# Mutations across a VH–VL interface with a *Brevundimonas* mRNA interferase

## The covered surface and the starting design

The target was an mRNA interferase from *Brevundimonas*, a member of a family of toxins that cut messenger RNA. The binder was an antibody Fv, comprising a VH and a VL domain. Every structure here was modelled, and every statement about binding is a computational prediction, not a measurement.

Target sequence: MVQRGEIWWIKLDPTVGHKIRKTRPCVIVSPDAMNRSGASIIVPLTGGGAHRRFRVPASVQDKPGSAAVDQVRTVDHTRLGRRIGEADPRLLREVLAVLREMFED

Starting design: VH: QVQLKQSGPGLVQPSQSLSITCTVSGFSLTDYDVHWVRQSPGKGLEWLGLIFLDGSTDYSPAFISRLSISEDNSKSQVFFKMNSLQADDTAIYFCAREGSIFSDDGLEYWGQGTSVTVSS VL: DIVMTQSQKFMSTTVGDRVSITCKASQNVKELLAWYQQKPGQSPKLLIYSADVRNTGVPDRFTGSGSGTDFTLTISNMQSEDLADYFCQQSGGDARLTFGGGTKLEIK

This is the structural model for those sequences.
């Protein structure tokens, strides 16, 4: 069962170029009621970019990285690979705050 | 520590096949893609292809007809095979891994390279 | 395919100077660009990723900049150990990578 705050490997379509899907770690940000319906809203994790607008700092293996909130999207659960773990509460809280900021008046 | 160690023959006759094994340590092949890149004086660095963390592959269109990449996760090995070598395939061949699991943001870890000479 | 062009094949400079190496992509790669240093007989060494993020252990004098199609690696306060080839590489379209032709840096 997929839950908010979990980090999963997810196959994402490329943004440009060929139709080769690359699997990336992503944070589940959708509520669990939606997660039970077979689709989730996710935010990809990427190396670098923490200083850019709509990014939340994260680090893995002592390397700077970020949650790319500006790349938020919905994925069907057929794109989910295996579960990696859980986002720490600070990361999830900040990602959700940036999502709210993006849509505020 | 992350290491990629390469093995395979250095001298190949024209029209023969090249086989290189990249043995990895310090990480799991189920968590990282592995890329193959070659370098020659005339063509510089050329991306050849990769094997994804899920075991699927993608190849450069220039090499797709004669390149095969595979793996054995239980042995931490990636296998590179290229057929029908010609003189202009003389190059140093590398396996390489990205720096983190987060994105494709650069190849931080490289094998030592396999110098391949295609002699007539 | 996305073509990466480094128009300067060879550059000479002196210790202490500032050097800028350019790289141009044939289409928009956003910030998904890396820079490598390579010395004779060695594998490439990752310097910069995501256009402007220094990899672990890379000195402050190496700075990446640019986005979209035009990118620059700047080396401030040149050192003799910076004699090397420098390559850019894009990953902005998909998993398929392409490299620039390289810039060979020479120190007087």
């Amino acid at each position: 069962m997929v839950q908010r705050g979990e980090i999963w490997w997810i196959k994402l379509d490329p943004t440009v170029g060929h139709k080769i899907r690359k699997t990336r770690p992503c944070v589940i940000v959708s509520p669990d009621a939606m997660n039970r319906s077979g689709a989730s809203i996710i935010v990809p994790l990427t190396g670098g970019g923490a200083h850019r607008r709509f990014r939340v700092p994260a680090s893995v293996q002592d390397k700077p990285g970020s949650a790319a909130v500006d790349q938020v999207r919905t994925v069907d659960h057929t794109r989910l690979g295996r579960r990696i773990g859980e986002a720490d509460p600070r990361l999830l809280r900040e990602v959700l705050a940036v999502l709210r900021e993006m849509f505020e008046d | 520590q992350v290491q990629l160690k390469q093995s395979g023959p250095g001298l190949v006759q024209p029209s023969q096949s090249l086989s290189i094994t990249c043995t990895v340590s310090g990480f799991s092949l189920t968590d990282y893609d592995v890329h193959w890149v070659r370098q020659s004086p005339g063509k510089g660095l050329e991306w050849l292809g990769l094997i994804f963390l899920d075991g699927s592959t993608d190849y450069s269109p220039a090499f797709i007809s004669r390149l095969s990449i595979s793996e054995d996760n239980s042995k931490s090995q990636v296998f590179f095979k290229m057929n029908s070598l010609q003189a202009d395939d003389t190059a140093i061949y590398f396996c390489a891994r990205e720096g983190s699991i987060f994105s494709d943001d650069g190849l931080e870890y490289w094998g030592q390279g396999t110098s391949v000479t295609v002699s007539s | 395919d996305i073509v990466m062009t480094q128009s300067q094949k060879f550059m000479s400079t002196t210790v202490g100077d500032r050097v800028s190496i350019t790289c141009k992509a044939s289409q928009n790669v956003k910030e998904l660009l890396a820079w490598y240093q390579q010395k004779p007989g060695q594998s490439p060494k990752l310097l910069i990723y995501s256009a402007d993020v220094r990899n672990t252990g890379v000195p402050d004098r190496f700075t990446g900049s640019g986005s979209g199609t035009d990118f620059t690696l700047t080396i401030s306060n040149m050192q003799s150990e910076d004699l090397a080839d420098y390559f850019c590489q894009q990953s902005g379209g998909d998993a398929r990578l392409t490299f620039g032709g390289g810039t060979k840096l020479e120190i007087k």

Residues are numbered sequentially along each chain.

The binder covered a strongly basic surface of the target. Lys11, Arg21, Lys22, Arg24, Arg52, Arg55, Lys63 and Arg82 supplied positive charge around a less polar patch that included Trp9, Leu45 and Val60. The VH lay over most of this patch. In CDR-H3, Ile101 packed on target Trp9 and Val60, and Phe102 on Leu45, Thr46, Gly47 and Val60. Acidic VH residues paired with several of the lysines and arginines, while VL Glu31 and Asp52 faced Arg55 and Arg52. Each mutant below was compared with the best design up to that point, called the working design.

## Aspartate in place of VH Ser56 and threonine in place of VH Ser100

For the binder carrying aspartate in place of VH Ser56 and threonine in place of VH Ser100, association with the target was predicted to be favored over the starting design. Ser56, in CDR-H2, had made no steady contact, whereas Asp56 formed a salt bridge with target Lys11. In CDR-H3, Ser100 had packed on Lys63; Thr100 packed on both Gln61 and Lys63. The added negative charge beside a lysine probably helped, although the two mutations were not separated. Both were carried forward.

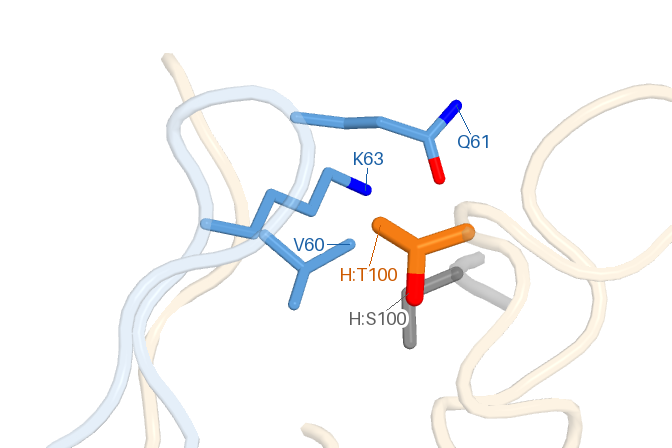
Close-up of threonine in place of VH Ser100, with target Val60, Gln61 and Lys63; the old side chain is gray, the new one orange and the target's residues blue. These views use one predicted model apiece and draw its polar contacts as dashes; the text goes by what most predictions agree on, which may be fewer bonds.

## Lysine in place of VH Asp104

The mutant with lysine in place of VH Asp104 was set against the working design, and its predicted binding was far inferior. Asp104, in CDR-H3, had hydrogen-bonded to target Thr46 and to the backbone of Gly47. Lys104 packed on Trp9 instead, and the salt bridges from VH Asp33 and Glu98 to Lys22 and from Asp56 to Lys11 were lost. A likely reason is charge repulsion, since lysine brought a positive charge to an already basic surface. Asp104 was kept.

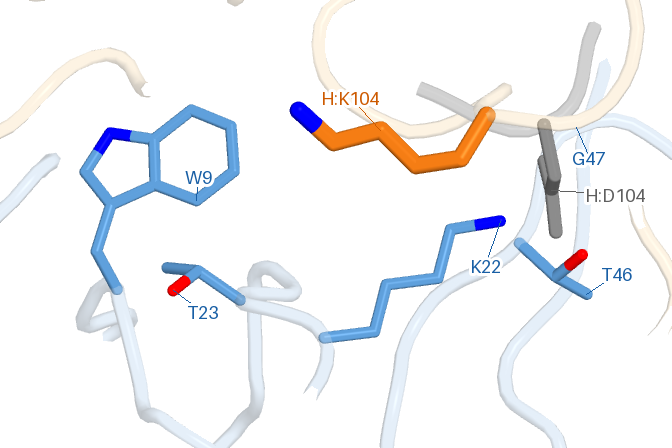
Close-up of lysine in place of VH Asp104, with target Trp9, Lys22, Thr23, Thr46 and Gly47.

## Phenylalanine in place of VH Glu98 and proline in place of VH Gly99

Phenylalanine in place of VH Glu98, together with proline in place of VH Gly99, was predicted to leave the design a stronger binder. Glu98 had formed a salt bridge with target Lys22; Phe98 made no steady contact. Gly99 had made only slight contact with Lys63, on which Pro99 packed. The salt bridge from VH Asp33 to Lys22 also disappeared, but Phe102 gained a backbone-to-backbone hydrogen bond with Gly47, and the Ser103 backbone gained one to Arg24. These gains may have outweighed the lost charge pairs, though the share of each mutation is unknown. Both entered the working design.

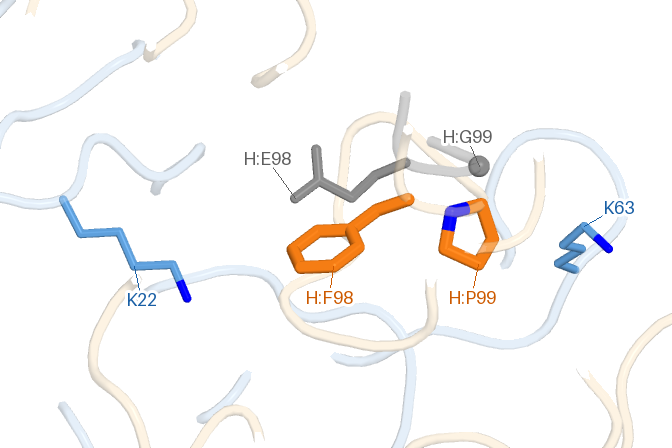
Close-up of phenylalanine in place of VH Glu98 and proline in place of VH Gly99, with target Lys22 and Lys63.

## Asparagine in place of VH Leu53 and of VH Ser103

In this model, asparagine in place of both VH Leu53 and VH Ser103 appeared to leave the binder worse at binding the target. Leu53, in CDR-H2, had packed on target Trp9 and Thr23, but Asn53 kept only the Trp9 contact. At position 103, in CDR-H3, the backbone hydrogen bond to Arg24 was lost. Polar asparagine probably suited the face of Trp9 less well than leucine, but the effects of the pair cannot be divided. Neither mutation was kept.

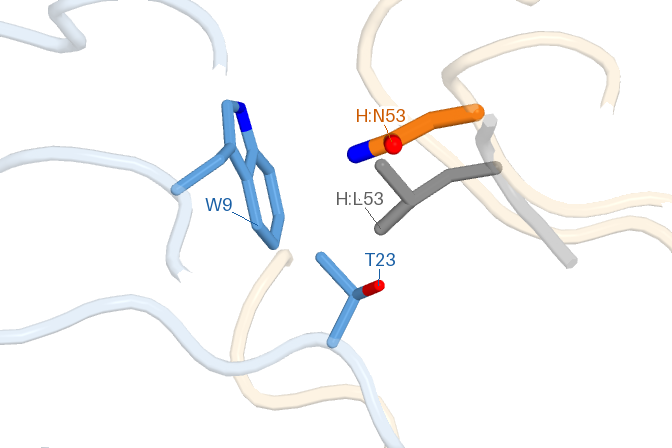
Close-up of asparagine in place of VH Leu53, with target Trp9 and Thr23.

## Alanine in place of VH Phe52

It seemed from the prediction that the mutant with alanine in place of VH Phe52 bound the target less strongly than the working design. Phe52, in CDR-H2, had packed on target Ile20, while Ala52 made no steady contact. The backbone hydrogen bonds from VH Phe102 and Ser103 to Arg24 were also lost. The small alanine side chain presumably left part of the surface uncovered. Phe52 was retained.

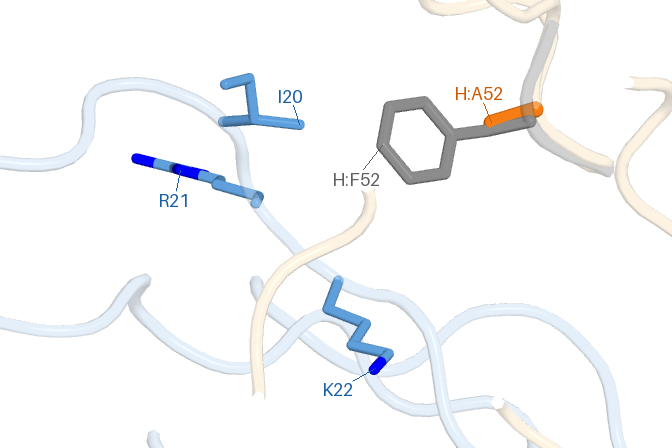
Close-up of alanine in place of VH Phe52, with target Ile20, Arg21 and Lys22.

## Leucine in place of VH Phe102

Binding after leucine replaced VH Phe102 was predicted to be better than that of the working design. Phe102, in CDR-H3, had packed on target Pro25, Leu45, Thr46 and Val60. Leu102 kept all of these but Thr46, along with the backbone hydrogen bonds to Arg24 and Gly47. VH Asp104 now packed on Thr46, although Phe52 and Asp58 lost their packing on Ile20. The smaller, still nonpolar side chain may have fitted this patch more easily. Leu102 was carried forward.

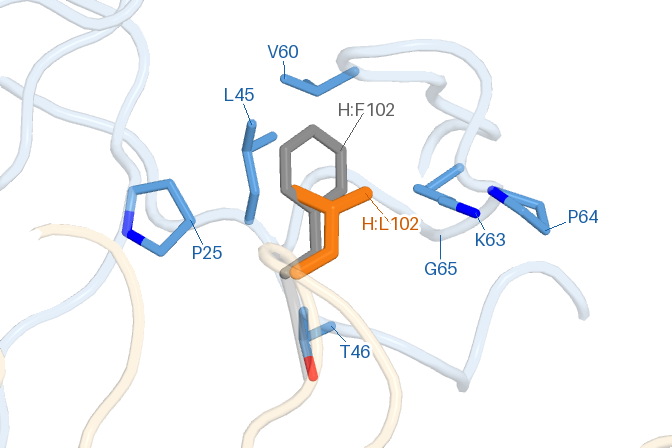
Close-up of leucine in place of VH Phe102, with target Pro25, Leu45, Thr46, Val60, Lys63, Pro64 and Gly65.

## Glutamate in place of VL Asp52 and glycine in place of VL Asp94

For the binder carrying glutamate in place of VL Asp52 and glycine in place of VL Asp94, association with the target was predicted to be strongly disfavored relative to the working design. Glu52, in CDR-L2, preserved the hydrogen bond to target His51 and the salt bridge with Arg52. Asp94, in CDR-L3, had packed on Arg21, whereas Gly94 made only slight contact with Lys22. The salt bridge between VH Asp56 and Lys11 was lost as well. Removing a negative charge near Arg21 may have contributed, but the mutations were not tested apart. Both were dropped.

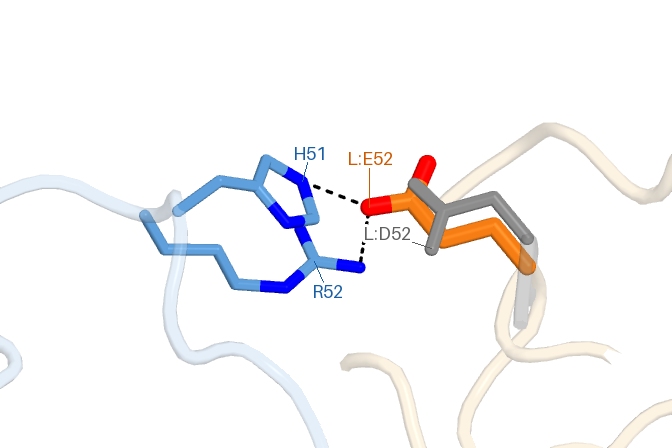
Close-up of glutamate in place of VL Asp52, with target His51 and Arg52.

## Glutamate in place of VH Asp58 and isoleucine in place of VL Val53

The mutant with glutamate in place of VH Asp58 and isoleucine in place of VL Val53 was set against the working design, and its binding was predicted to be inferior. Asp58, in CDR-H2, had made slight contact with target Lys19, which Glu58 did not hold. In CDR-L2, Val53 had grazed Gly48, while Ile53 packed on Pro64. The backbone pairing of VL Ala95 with Arg21 was lost. These mixed changes do not clearly explain the result, and the working design stood.

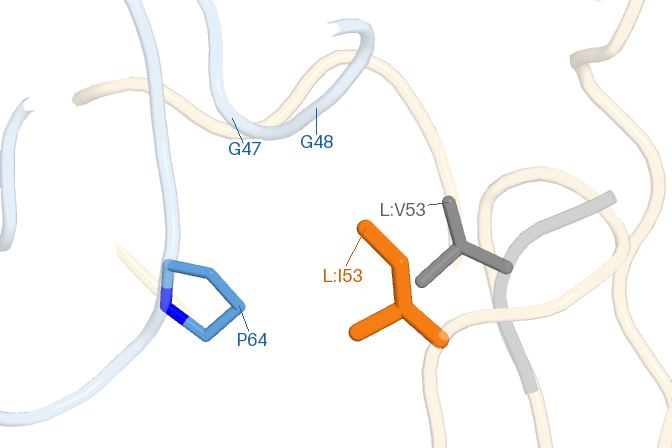
Close-up of isoleucine in place of VL Val53, with target Gly47, Gly48 and Pro64.

## Tyrosine in place of VH Leu102

Tyrosine in place of VH Leu102 was predicted to leave the design a much weaker binder. Tyr102 retained Leu102's packing on target Pro25, Leu45 and Val60 and its backbone hydrogen bonds, and added packing on Thr46. Elsewhere, however, the salt bridges from VH Asp56 to Lys11 and from VL Asp52 to Arg52 were lost. The bulkier, more polar side chain may have been harder to accommodate here. Leu102 was retained.

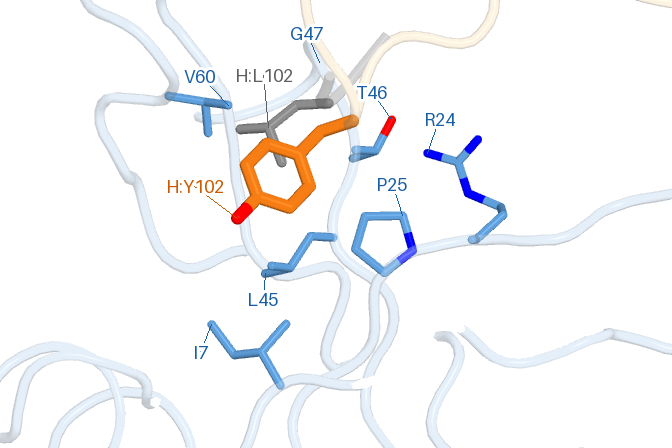
Close-up of tyrosine in place of VH Leu102, with target Ile7, Arg24, Pro25, Leu45, Thr46, Gly47 and Val60.

## Tyrosine in place of VL Glu31

In this model, tyrosine in place of VL Glu31 appeared to leave the binder much worse at binding the target. Glu31, in CDR-L1, had packed on target Arg52 and formed a salt bridge with Arg55. Tyr31 still packed on Arg52 but lost the salt bridge, and the one between VH Asp56 and Lys11 also vanished. The missing negative charge is a plausible cause, since tyrosine could not replace it opposite Arg55. Glu31 was kept.

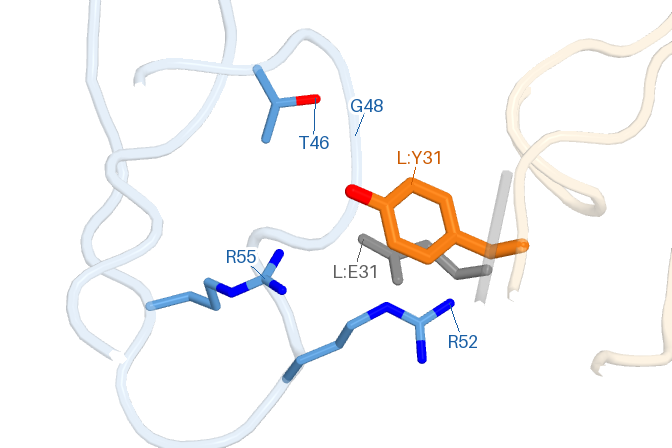
Close-up of tyrosine in place of VL Glu31, with target Thr46, Gly48, Arg52 and Arg55.

## Alanine in place of VL Ser91 and glutamate in place of VL Gly92

It seemed from the prediction that the mutant with alanine in place of VL Ser91 and glutamate in place of VL Gly92 bound the target less strongly than the working design. In CDR-L3, the backbone of Ser91 had hydrogen-bonded to target Lys22, a contact absent with Ala91. Position 92 made no steady contact before or after. The salt bridge between VL Asp52 and Arg52 was lost, while VH Asp104 gained one with Arg24. The contacts do not show which mutation was responsible, and neither was kept.

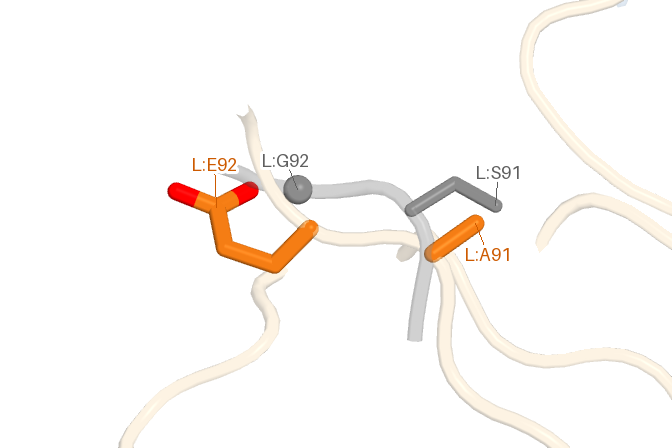
Close-up of alanine in place of VL Ser91 and glutamate in place of VL Gly92, with no target residue close enough to be drawn.

## Glutamate in place of VH Ser103 and tyrosine in place of VL Ala95

Binding after glutamate replaced VH Ser103 and tyrosine replaced VL Ala95 was predicted to be far worse than that of the working design. The Ser103 backbone had hydrogen-bonded to target Arg24, and the Ala95 backbone had paired with that of Arg21. Both contacts were lost, and the binder shifted on the target. VH Leu102 also lost its backbone hydrogen bonds to Arg24 and Gly47. Tyrosine's bulk may have disturbed the close approach at position 95, but the pair was not separated. Both mutations were discarded.

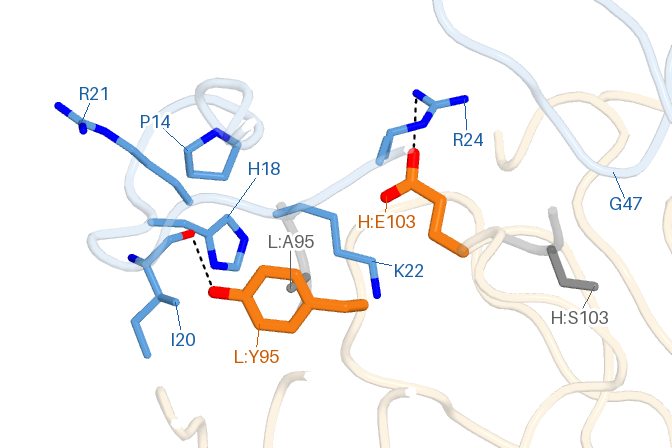
Close-up of tyrosine in place of VL Ala95 and glutamate in place of VH Ser103, with target Pro14, His18, Ile20, Arg21, Lys22, Arg24 and Gly47.

## Glycine in place of VH Thr100 and proline in place of VL Asp52

For the binder carrying glycine in place of VH Thr100 and proline in place of VL Asp52, association with the target was predicted to be strongly disfavored relative to the working design. Thr100 had packed on target Lys63, and Asp52 had hydrogen-bonded to His51 and formed a salt bridge with Arg52. Neither replacement made a steady contact. Proline, being uncharged, could not pair with Arg52, which probably accounts for part of the loss. The working design was unchanged.

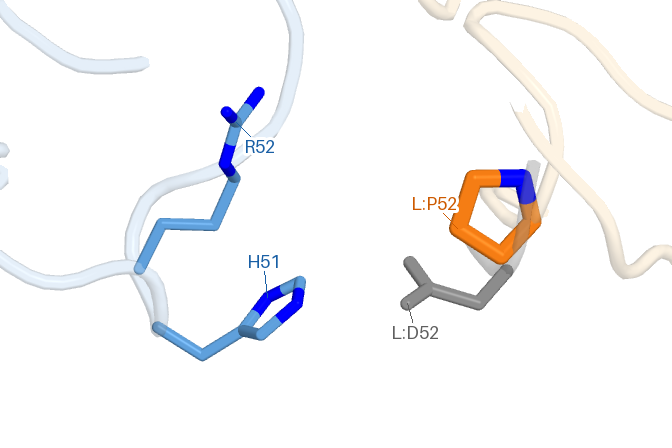
Close-up of proline in place of VL Asp52, with target His51 and Arg52.

## Asparagine in place of VH Asp31

The mutant with asparagine in place of VH Asp31 was set against the working design, and its predicted binding was nearly indistinguishable. Asp31, in CDR-H1, had formed a salt bridge with target Arg82; Asn31 made a hydrogen bond to the same residue. A polar side chain may therefore be enough here, without a full charge. With no gain predicted, Asp31 stayed in the working design.

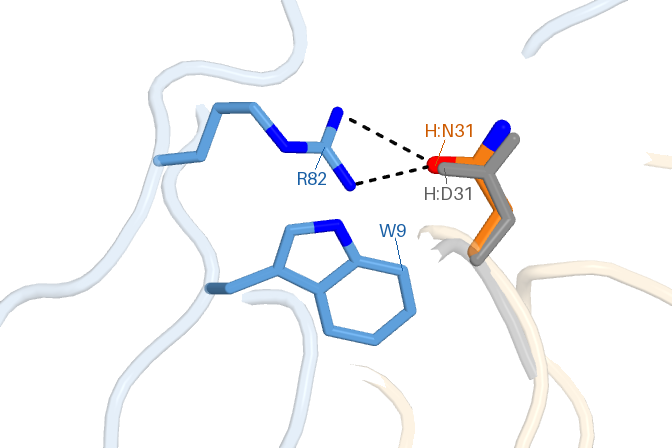
Close-up of asparagine in place of VH Asp31, with target Trp9 and Arg82.

## Serine in place of VH Thr100 and methionine in place of VH Leu102

Serine in place of VH Thr100, together with methionine in place of VH Leu102, was predicted to leave the design a weaker binder. Ser100 still packed on target Lys63. Met102 kept its packing on Leu45 and Val60 and gained Thr46 and Gly65, but lost Pro25 and the backbone hydrogen bond to Arg24. VH Asp104 also lost its packing on Arg24 and Thr46. The lost contacts around Arg24 may have mattered more than the added packing. Neither mutation was kept.

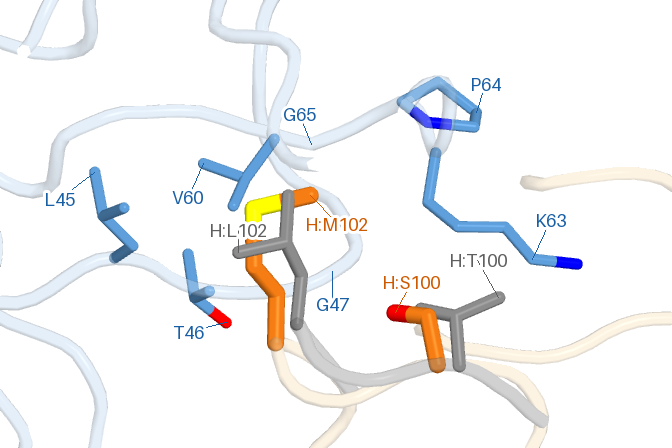
Close-up of methionine in place of VH Leu102 and serine in place of VH Thr100, with target Leu45, Thr46, Gly47, Val60, Lys63, Pro64 and Gly65.

## Methionine in place of VH Phe52 and phenylalanine in place of VH Leu53

In this model, methionine in place of VH Phe52 and phenylalanine in place of VH Leu53 appeared to leave the binder much worse at binding the target. Position 52 made only slight contacts before and after. Phe53 kept Leu53's packing on target Trp9 and Thr23 and added Gly81. VH Asp104 lost its packing on Thr46, and VL Ala95 its backbone pairing with Arg21. The larger ring at position 53 may have fitted less well, but the contacts do not settle the matter. Phe52 and Leu53 were retained.

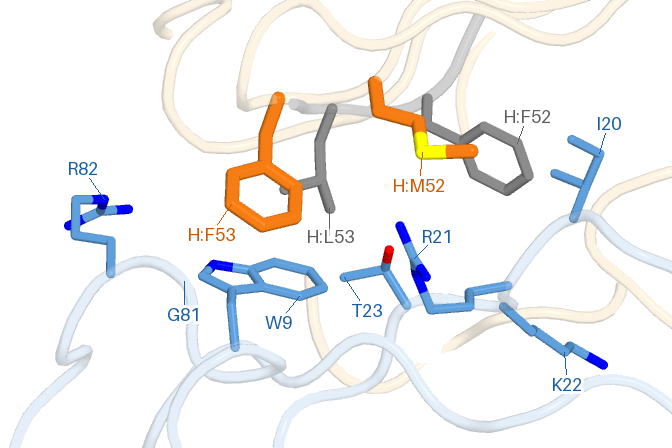
Close-up of phenylalanine in place of VH Leu53 and methionine in place of VH Phe52, with target Trp9, Ile20, Arg21, Lys22, Thr23, Gly81 and Arg82.

## Methionine in place of VH Leu102 and aspartate in place of VL Lys30

It seemed from the prediction that the mutant with methionine in place of VH Leu102 and aspartate in place of VL Lys30 bound the target less strongly than the working design. Met102 again lost the packing on target Pro25 and the backbone hydrogen bond to Arg24. Lys30, in CDR-L1, had made slight contact with Gln71, which Asp30 lacked. The salt bridge between VL Asp52 and Arg52 also disappeared. Loss of these polar contacts probably contributed, though the two mutations were not isolated. Neither was carried forward.

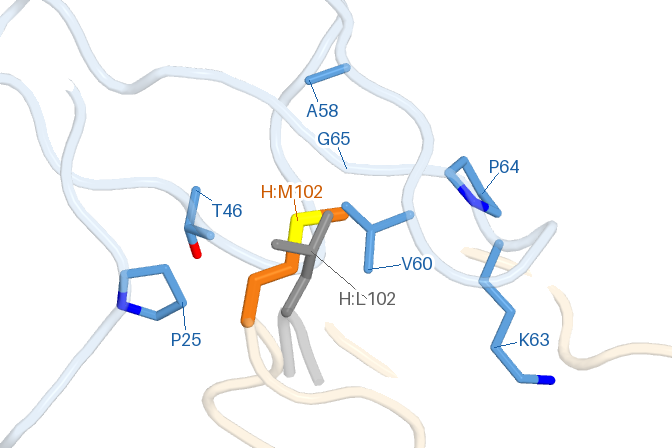
Close-up of methionine in place of VH Leu102, with target Pro25, Thr46, Ala58, Val60, Lys63, Pro64 and Gly65.

## The final design

The best design overall was the one established by leucine at VH position 102. It differed from the starting design by Asp56, Phe98, Pro99, Thr100 and Leu102, all in the VH, and was predicted to bind far better than the starting design.

Final design: VH: QVQLKQSGPGLVQPSQSLSITCTVSGFSLTDYDVHWVRQSPGKGLEWLGLIFLDGDTDYSPAFISRLSISEDNSKSQVFFKMNSLQADDTAIYFCARFPTILSDDGLEYWGQGTSVTVSS VL: DIVMTQSQKFMSTTVGDRVSITCKASQNVKELLAWYQQKPGQSPKLLIYSADVRNTGVPDRFTGSGSGTDFTLTISNMQSEDLADYFCQQSGGDARLTFGGGTKLEIK

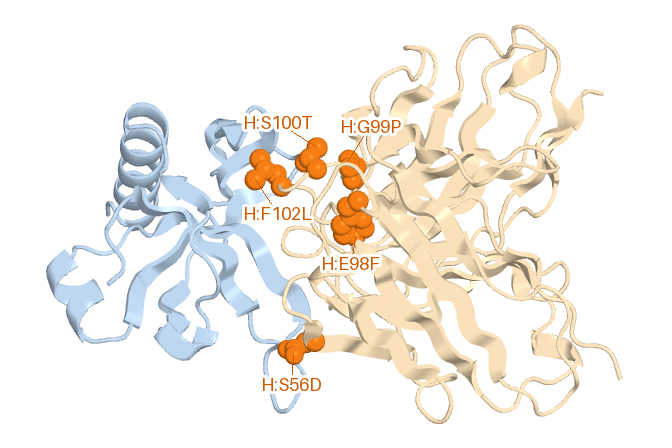
The whole final complex, with the target pale blue, the binder pale orange and the side chains that differ from the starting design shown as orange spheres.

## What this surface favors in a binder

The predictions favor a binder that places a compact nonpolar side chain at the center and acidic side chains around it. At VH position 102, facing target Pro25, Leu45 and Val60, leucine was preferred to phenylalanine and tyrosine in direct comparisons. Methionine also fared worse, though only alongside other mutations. Leucine at VH position 53, against Trp9 and Thr23, was likewise the best choice seen, with the same reservation. Phenylalanine at VH position 52 was preferred to alanine.

Negative charge appeared most valuable at VH Asp104, near Arg24 and Thr46, and at VL Glu31, opposite Arg55. Single mutations at both positions were predicted to be very costly. VL Asp52, facing His51 and Arg52, and VH Asp56, facing Lys11, fit the same pattern, but were tested only in combinations. Not every charge pair was essential: the design improved despite losing two salt bridges to Lys22, and asparagine served about as well as aspartate opposite Arg82.

The predictions advise against adding positive charge beside the basic rim, removing the acid opposite Arg55, or placing a bulky polar ring at VH position 102. They also suggest caution at VH Ser103 and VL Ala95, whose backbones contact Arg24 and Arg21, because every mutant altered there was predicted to bind worse, though always with a second mutation present.